# Side-chain changes in a minibinder against a Variovorax transcriptional repressor

The target is a transcriptional repressor from Variovorax sp. PDC80.

Target sequence: MRHAVRTRTDPRHVPLELEILAESARNRSVAKFFQRADRAIHEKIEGVVEAIPSARGLSAAELEATIDVIVAMSDGLVFRAVGNPKMNKEEVGKVMQRVVRFLVEDRKS

Starting binder: MFIFFKKSSPKKGSSKKERILDRIEYYLYTEPTKLAFVLDRLLKAVVDENDEEWEELEEVVKKLYKELIDDLEEMYEEFKREFRR

The two are predicted to dock like this:
Amino acid sequence: MRHAVRTRTDPRHVPLELEILAESARNRSVAKFFQRADRAIHEKIEGVVEAIPSARGLSAAELEATIDVIVAMSDGLVFRAVGNPKMNKEEVGKVMQRVVRFLVEDRKS
Amino acid sequence: MFIFFKKSSPKKGSSKKERILDRIEYYLYTEPTKLAFVLDRLLKAVVDENDEEWEELEEVVKKLYKELIDDLEEMYEEFKREFRR
Repeated sequence: MRHAVRTRTDPRHVPLELEILAESARNRSVAKFFQRADRAIHEKIEGVVEAIPSARGLSAAELEATIDVIVAMSDGLVFRAVGNPKMNKEEVGKVMQRVVRFLVEDRKS
Repeated sequence: MFIFFKKSSPKKGSSKKERILDRIEYYLYTEPTKLAFVLDRLLKAVVDENDEEWEELEEVVKKLYKELIDDLEEMYEEFKREFRR
């Protein structure tokens, strides 16, 4: 059964993400493309969060920062898979689910 | 999966540009998985999979996922034309 953490840390994809990041640091055209792609992804995530009733209370600034943190955790799993190949992906997924819930259930809503 | 590399790489300087393009094509293959991951975590954080709200949100997710793929393909084709000039 496929698990989102297992998909994100798939060894077939991890080296590719690291290579693109490294190329972006050396190549402005690639960096600009990567930044456009990141913005497009961010906008789609915003669209989904805005459809979730429990998250509607977030200000625009809070929403943007929340999504940046969630995406950073997703990106961080790529690095963690390299550094800790025996990572318990099921338990990490459970912890991340709790963190994401905490982030989007801001009481200021 | 290597089938998404251009099946042959030219040599030298143009070969470097083609290798960069091949890497970006791999990026486009994996970038939708980043969105899928974030959205799966969001949905599971706030909605039970058996909930009617899950199905409605899943349809929103499918629509936005397709839009992202289309957007990324258009951005890549534009980038490819400019990068090869």

Every structure and binding effect here comes from computed models of the complex, not from measurement.

## Isoleucine 3 to arginine, leucine 42 to isoleucine

The first candidate changes binder isoleucine 3 to arginine and leucine 42 to isoleucine. Ile3, in a loop, has no stable target contact, while Leu42 in helix 1 rests against target Val49 and Val100. In silico, affinity improves over the starting design, making this candidate the incumbent.

Ile42 keeps target Val49 and trades Val100 for Ile70, while Arg3 finds no partner. The beta-branched side chain may fit this hydrophobic patch better, though neither change is tested alone.

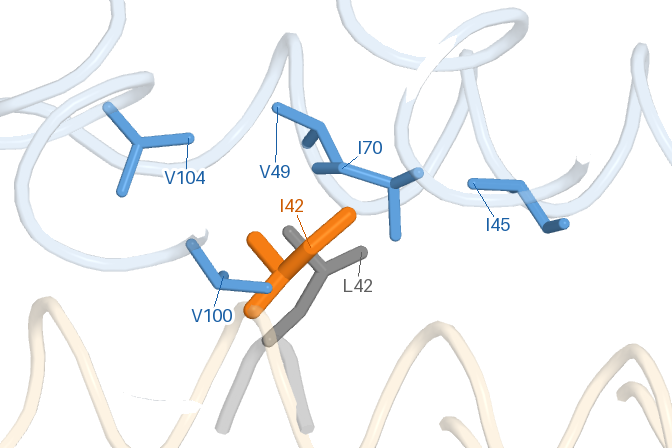
Leucine 42 to isoleucine, with the old side chain gray, the new one orange, and target residues including Val49, Ile70 and Val100 blue. Here and below, any dashes link polar atoms that lie close in one sampled model; the description keeps to bonds found in a majority of the models.

## Arginine 23 to leucine

Binder Arg23, in helix 1, forms a salt bridge with target Glu19. With leucine there, association seems to deteriorate, so arginine stays. Leu23 lies against target Glu19 and Ile20, but nonpolar contact probably cannot repay the lost charge pairing.

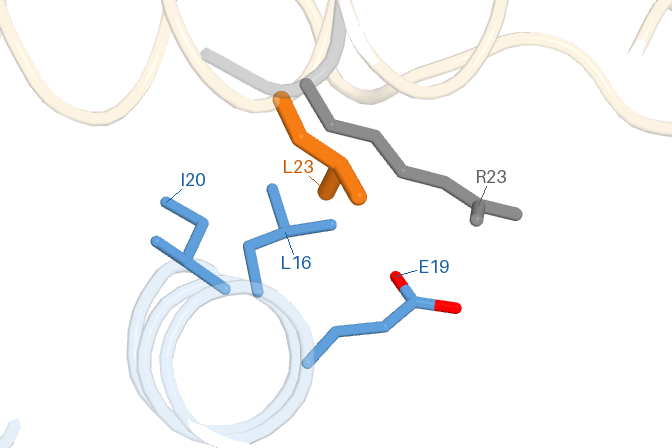
Arginine 23 to leucine, beside target Leu16, Glu19 and Ile20.

## Aspartate 48 to lysine

Binder Asp48 sits in a loop without a lasting target contact. Relative to the incumbent, lysine is predicted to strongly disfavor complex formation and is dropped.

Lys48 has no partner either, although helix 1 contacts shift and binder Phe37 loses target Arg8. The charge reversal may disturb the loop or the overall electrostatics, but direct contacts don't explain the result.

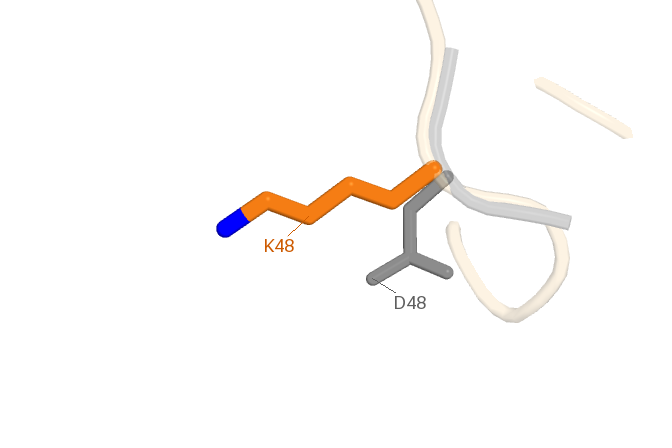
Aspartate 48 to lysine, with no target residue near enough to draw.

## Valine 47 to serine

The neighboring binder loop residue, Val47, also lacks a stable target contact at this stage. Put simply, serine makes the modelled binder stick less tightly, and valine stays. Ser47 doesn't engage the target, so the cause is unclear; valine may help shape the end of helix 1.

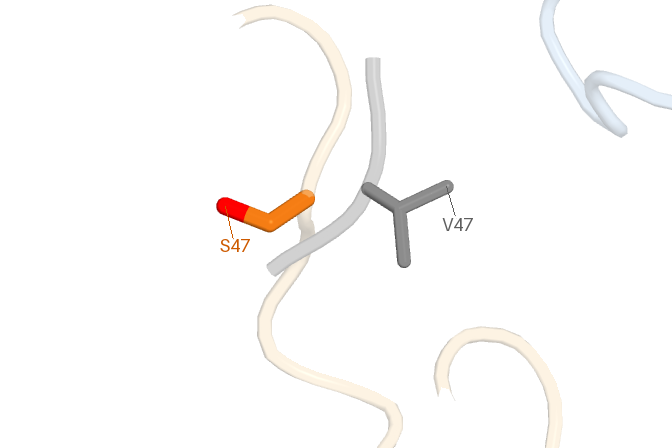
Valine 47 to serine, with no target residue in drawing range.

## Lysine 7 to alanine, aspartate 48 to lysine

Neither of these binder loop residues holds on to the target. Together, the changes are expected to weaken binding greatly, and both are discarded. Ala7 and Lys48 make no stable contacts either. Lys48 is the likelier cause, since it produces a large predicted loss on its own.

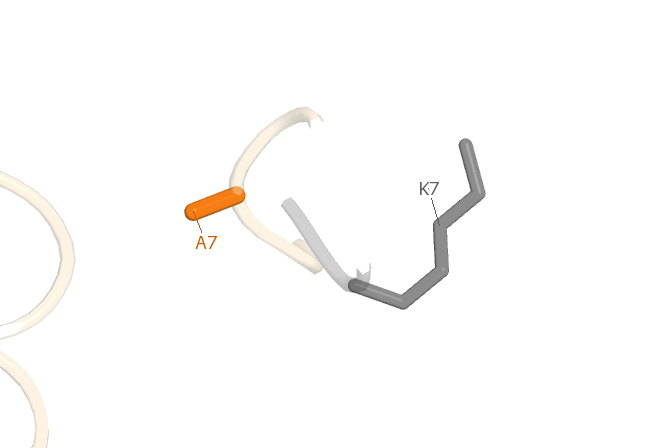
Lysine 7 to alanine, with the old binder overlaid on the new pose and no target residue close enough to show.

## Lysine 34 to asparagine, glutamate 67 to threonine

Binder Lys34, in helix 1, pairs with target Asp75 and touches Ile41, Val71 and the like-charged Arg8. Binder Glu67, in helix 2, pairs with target Lys44. Changing both likely disfavors complex formation, so the incumbent stands.

Asn34 hydrogen-bonds to target Arg8 and Ser74, and Thr67 to target Lys44. These neutral bonds may be worth less than the salt bridges they replace, even with the repulsion from Arg8 removed.

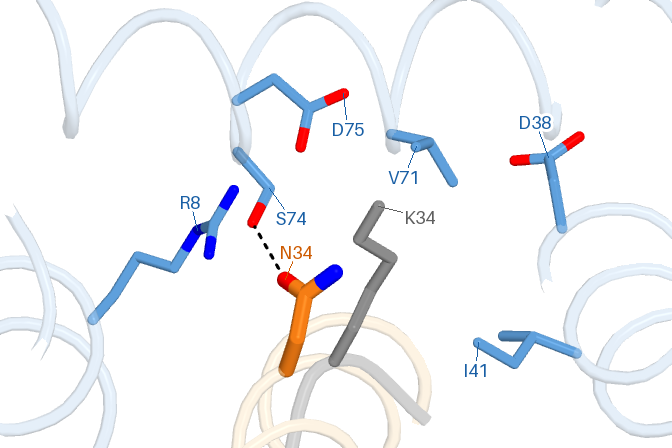
Lysine 34 to asparagine, near target Arg8, Ser74 and Asp75.

## Tyrosine 27 to serine, valine 46 to leucine

In binder helix 1, Tyr27 lies against target Glu17, Ile20 and Phe34, and Val46 against target Ile52 and Val104. Computed affinity improves over the incumbent, and both changes carry forward.

Ser27 retains only target Phe34. Leu46 keeps valine's partners and adds a backbone hydrogen bond to target Ser54. Leucine's longer reach may seat the helix end better, or removing the ring may let the helix settle; the pair leaves this open.

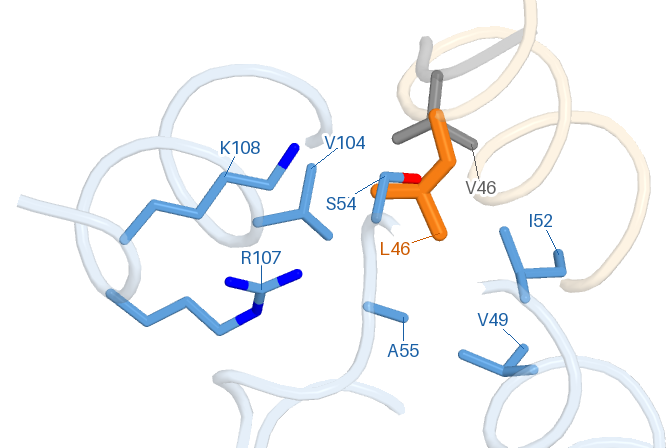
Valine 46 to leucine, among target Ile52, Ser54 and Val104.

## Leucine 39 to methionine, leucine 46 to alanine

Binder Leu39, in helix 1, meets target Ile45 and Val48, while Leu46 holds target Ile52, Ser54 and Val104. With these changes, modelled association deteriorates sharply, and both leucines stay.

Met39 keeps only target Val48, and Ala46 only target Ile52. Alanine is probably too short for its patch, and flexible methionine may fill leucine's space poorly.

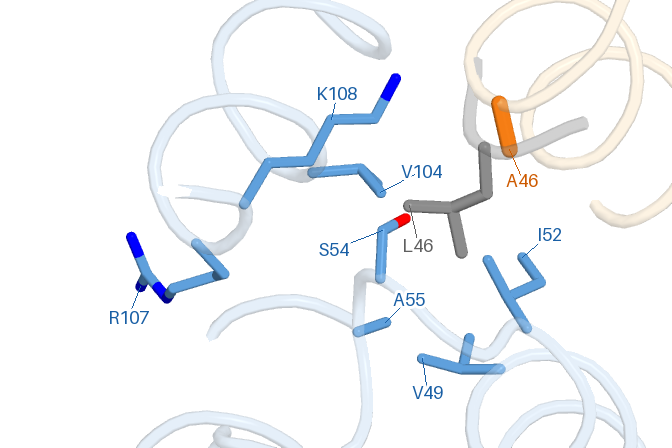
Leucine 46 to alanine, facing target Ile52, Ser54 and Val104.

## Phenylalanine 83 to glutamine

Binder Phe83, late in helix 2, only grazes target Asn27 and Ser29. In the model, glutamine seems to leave complex formation about the same, and it is not adopted. Gln83 just brushes target Ser29, suggesting that the ring contributes little at this rim.

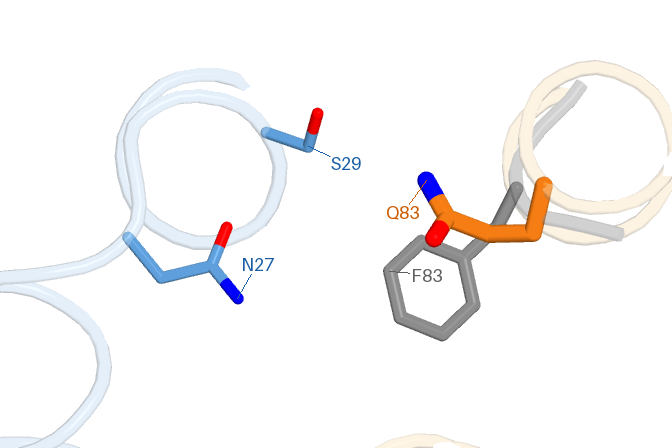
Phenylalanine 83 to glutamine, near target Asn27 and Ser29.

## Tyrosine 26 to lysine

Binder Tyr26, in helix 1, rests on target His13 and Leu16 and hydrogen-bonds to the histidine. Lysine is predicted to make the binder stick more tightly, and this candidate becomes the incumbent.

Lys26 keeps only target Leu16, presumably through its aliphatic stem, while binder Ile42 gains target Val104. The local contacts don't explain the gain, although positive charge may suit a target helix carrying Glu17 and Glu19.

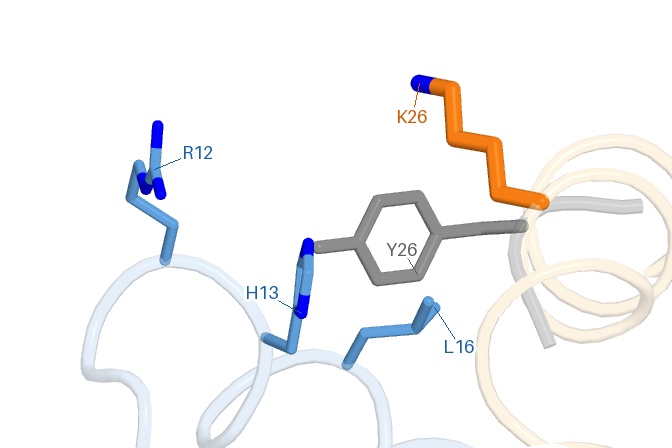
Tyrosine 26 to lysine, beside target Arg12, His13 and Leu16.

## Valine 47 to serine, tyrosine 76 to phenylalanine

Binder Val47 now touches target Ile52, and Tyr76 in helix 2 leans on target Phe33. The changes are expected to weaken binding, so neither is kept.

Phe76 preserves the aromatic contact, but Ser47 loses target Ile52, and binder Leu46 loses its bond to target Ser54. Serine also fares worse alone, so suspicion falls mainly on it.

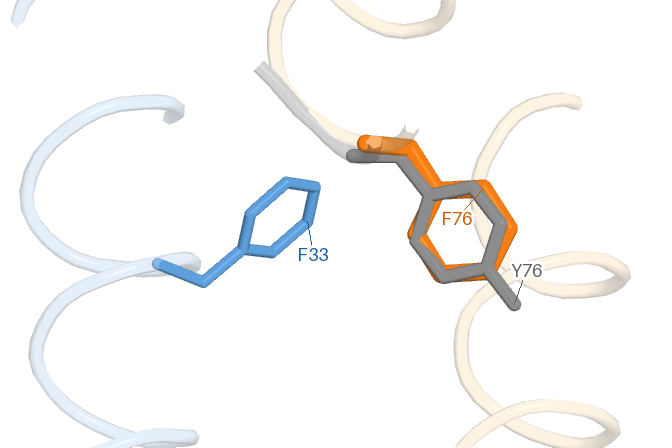
Tyrosine 76 to phenylalanine, next to target Phe33.

## Arginine 41 to leucine, phenylalanine 83 to tyrosine

Binder Arg41, in helix 1, hydrogen-bonds to target Gln97 and the Gly93 backbone and touches Val100. Binder Phe83 skims target Asn27, Ser29 and Val30. This pair likely leaves complex formation unaffected, and the incumbent remains.

Leu41 nestles against target Met96, Gln97 and Val100, retaining its backbone bond to Gln97. Tyr83 hydrogen-bonds to target Asn27 and touches Ser29. These gains may roughly offset arginine's lost hydrogen bonds.

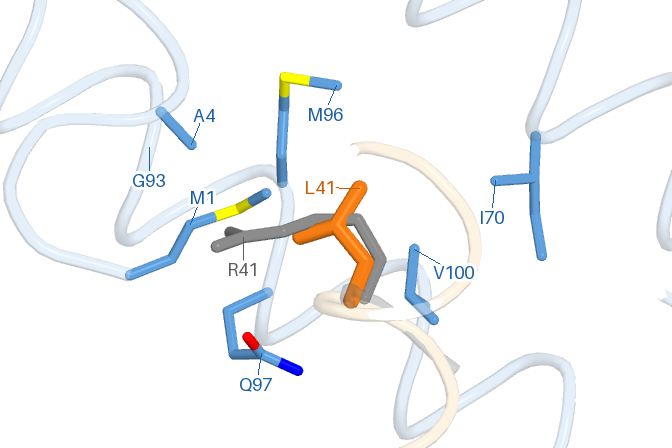
Arginine 41 to leucine, among target Gly93, Met96, Gln97 and Val100.

## Phenylalanine 37 to leucine, glutamate 78 to alanine

Binder Phe37, in helix 1, sits among target Ala4, Arg8, Ile70, Ser74, Leu77 and Met96. Binder Glu78, in helix 2, forms a salt bridge with target Arg36. In silico, affinity declines steeply, and the candidate is dropped.

Neither new residue keeps a stable target contact. Leucine probably cannot fill the ring's pocket, and the missing salt bridge may add to the cost.

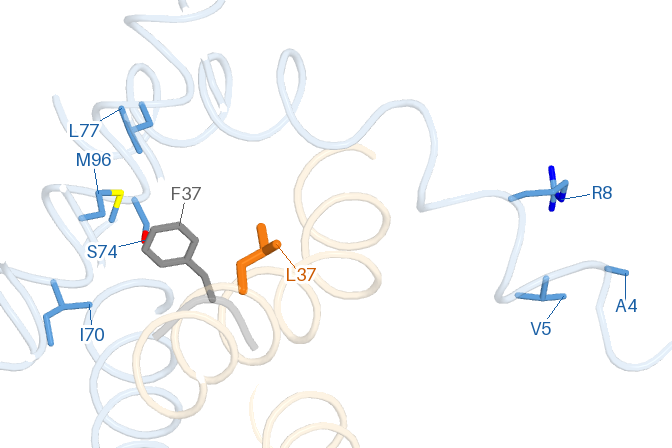
Phenylalanine 37 to leucine, with target Ala4, Arg8, Ile70, Ser74, Leu77 and Met96.

## Leucine 39 to phenylalanine, alanine 45 to lysine

Along binder helix 1, Leu39 contacts target Ile45 and Val48, and Ala45 contacts target Arg101. With both changed, predicted association deteriorates severely, so neither change carries forward.

Phe39 loses its hold on the target, while Lys45 lies against target Gln97 and Arg101. The ring may not fit leucine's space, and lysine brings positive charge beside an arginine; either could shift the helix.

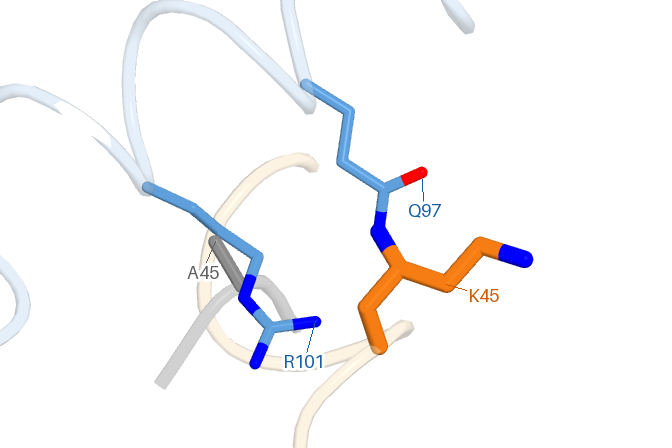
Alanine 45 to lysine near target Gln97 and Arg101, with the old binder overlaid on the new pose.

## Arginine 41 to leucine, glutamate 78 to aspartate

Binder Arg41 bonds to target Gly93 and Gln97, and Glu78 pairs with target Arg36. Relative to the incumbent, these changes seem to leave modelled complex formation unaffected, and they are not retained.

Leu41 again meets target Met96, Gln97 and Val100, while the shorter Asp78 loses the salt bridge. That bridge therefore looks dispensable, which suggests that the earlier steep loss with Ala78 comes mostly from replacing binder Phe37.

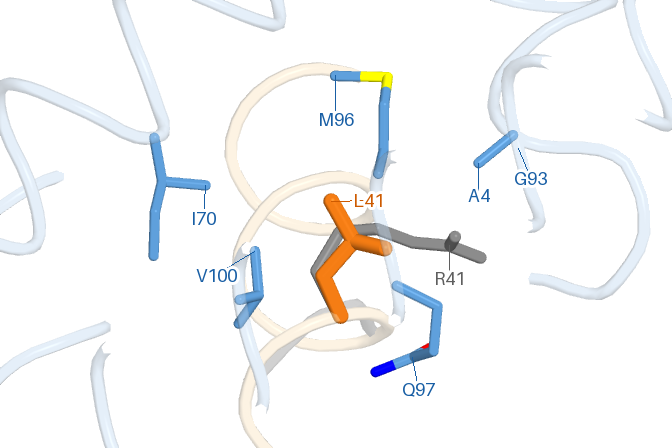
Arginine 41 to leucine, alongside target Gly93, Met96, Gln97 and Val100.

## Valine 38 to tryptophan, phenylalanine 83 to threonine

Binder Val38, in helix 1, tucks against target Ile45, Ile70 and Val71, while Phe83 only brushes target Asn27, Ser29 and Val30. The changes are predicted to make the binder stick far less tightly, and both are discarded.

The modelled pose is too uncertain to read contacts from. Since position 83 tolerates other residues, tryptophan overfilling valine's space is the likelier explanation.

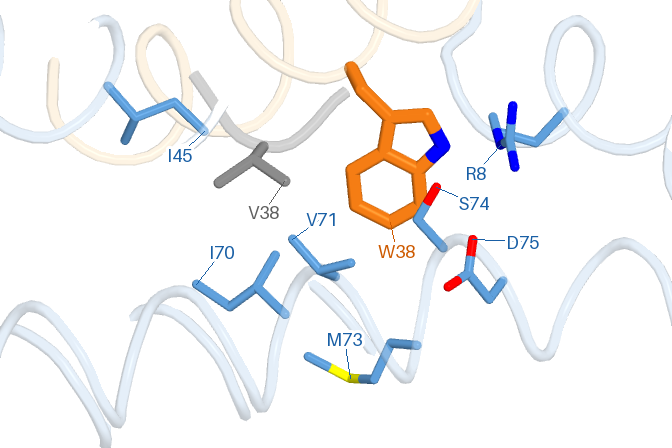
Valine 38 to tryptophan near target Ile45, Ile70 and Val71, with the variant overlaid on the earlier design's pose.

## The resulting design and what the target wants

The best design is the tenth candidate, predicted to bind far better than the start and with a confidently modelled interface. It carries isoleucine 3 to arginine, tyrosine 26 to lysine, tyrosine 27 to serine, leucine 42 to isoleucine and valine 46 to leucine.

Final binder: MFRFFKKSSPKKGSSKKERILDRIEKSLYTEPTKLAFVLDRILKALVDENDEEWEELEEVVKKLYKELIDDLEEMYEEFKREFRR

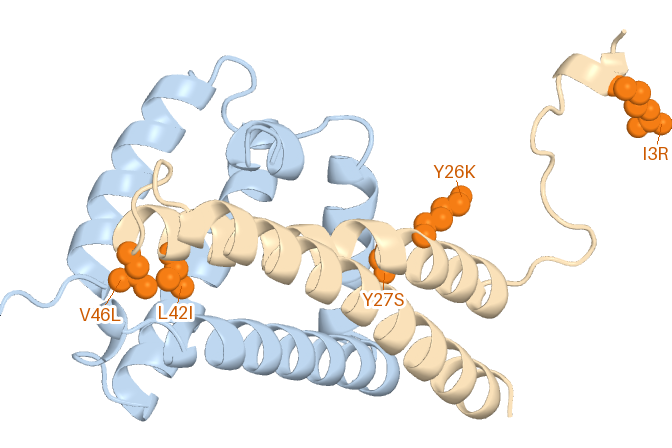
The whole final complex, with the target pale blue, the binder pale orange, and side chains that differ from the start as orange spheres.

The predictions favor a closely fitted hydrophobic face on binder helix 1: an aromatic ring at 37, compact valine at 38, and branched aliphatic residues at 39, 42 and 46. Much of this evidence comes from paired changes. Helix 2 adds Met75, Tyr76 and Phe79 around target Phe33.

Around that core, they favor keeping the salt bridges from binder Arg23, Lys34 and Glu67 to target Glu19, Asp75 and Lys44, respectively, though the last two are tested only together. Lysine suits binder position 26, serine is accepted at 27, and positions 41, 78 and 83 allow some latitude. The models argue against lysine at 48 and serine at 47, and probably against bulky rings at 38 or 39 and smaller side chains at 37 or 46.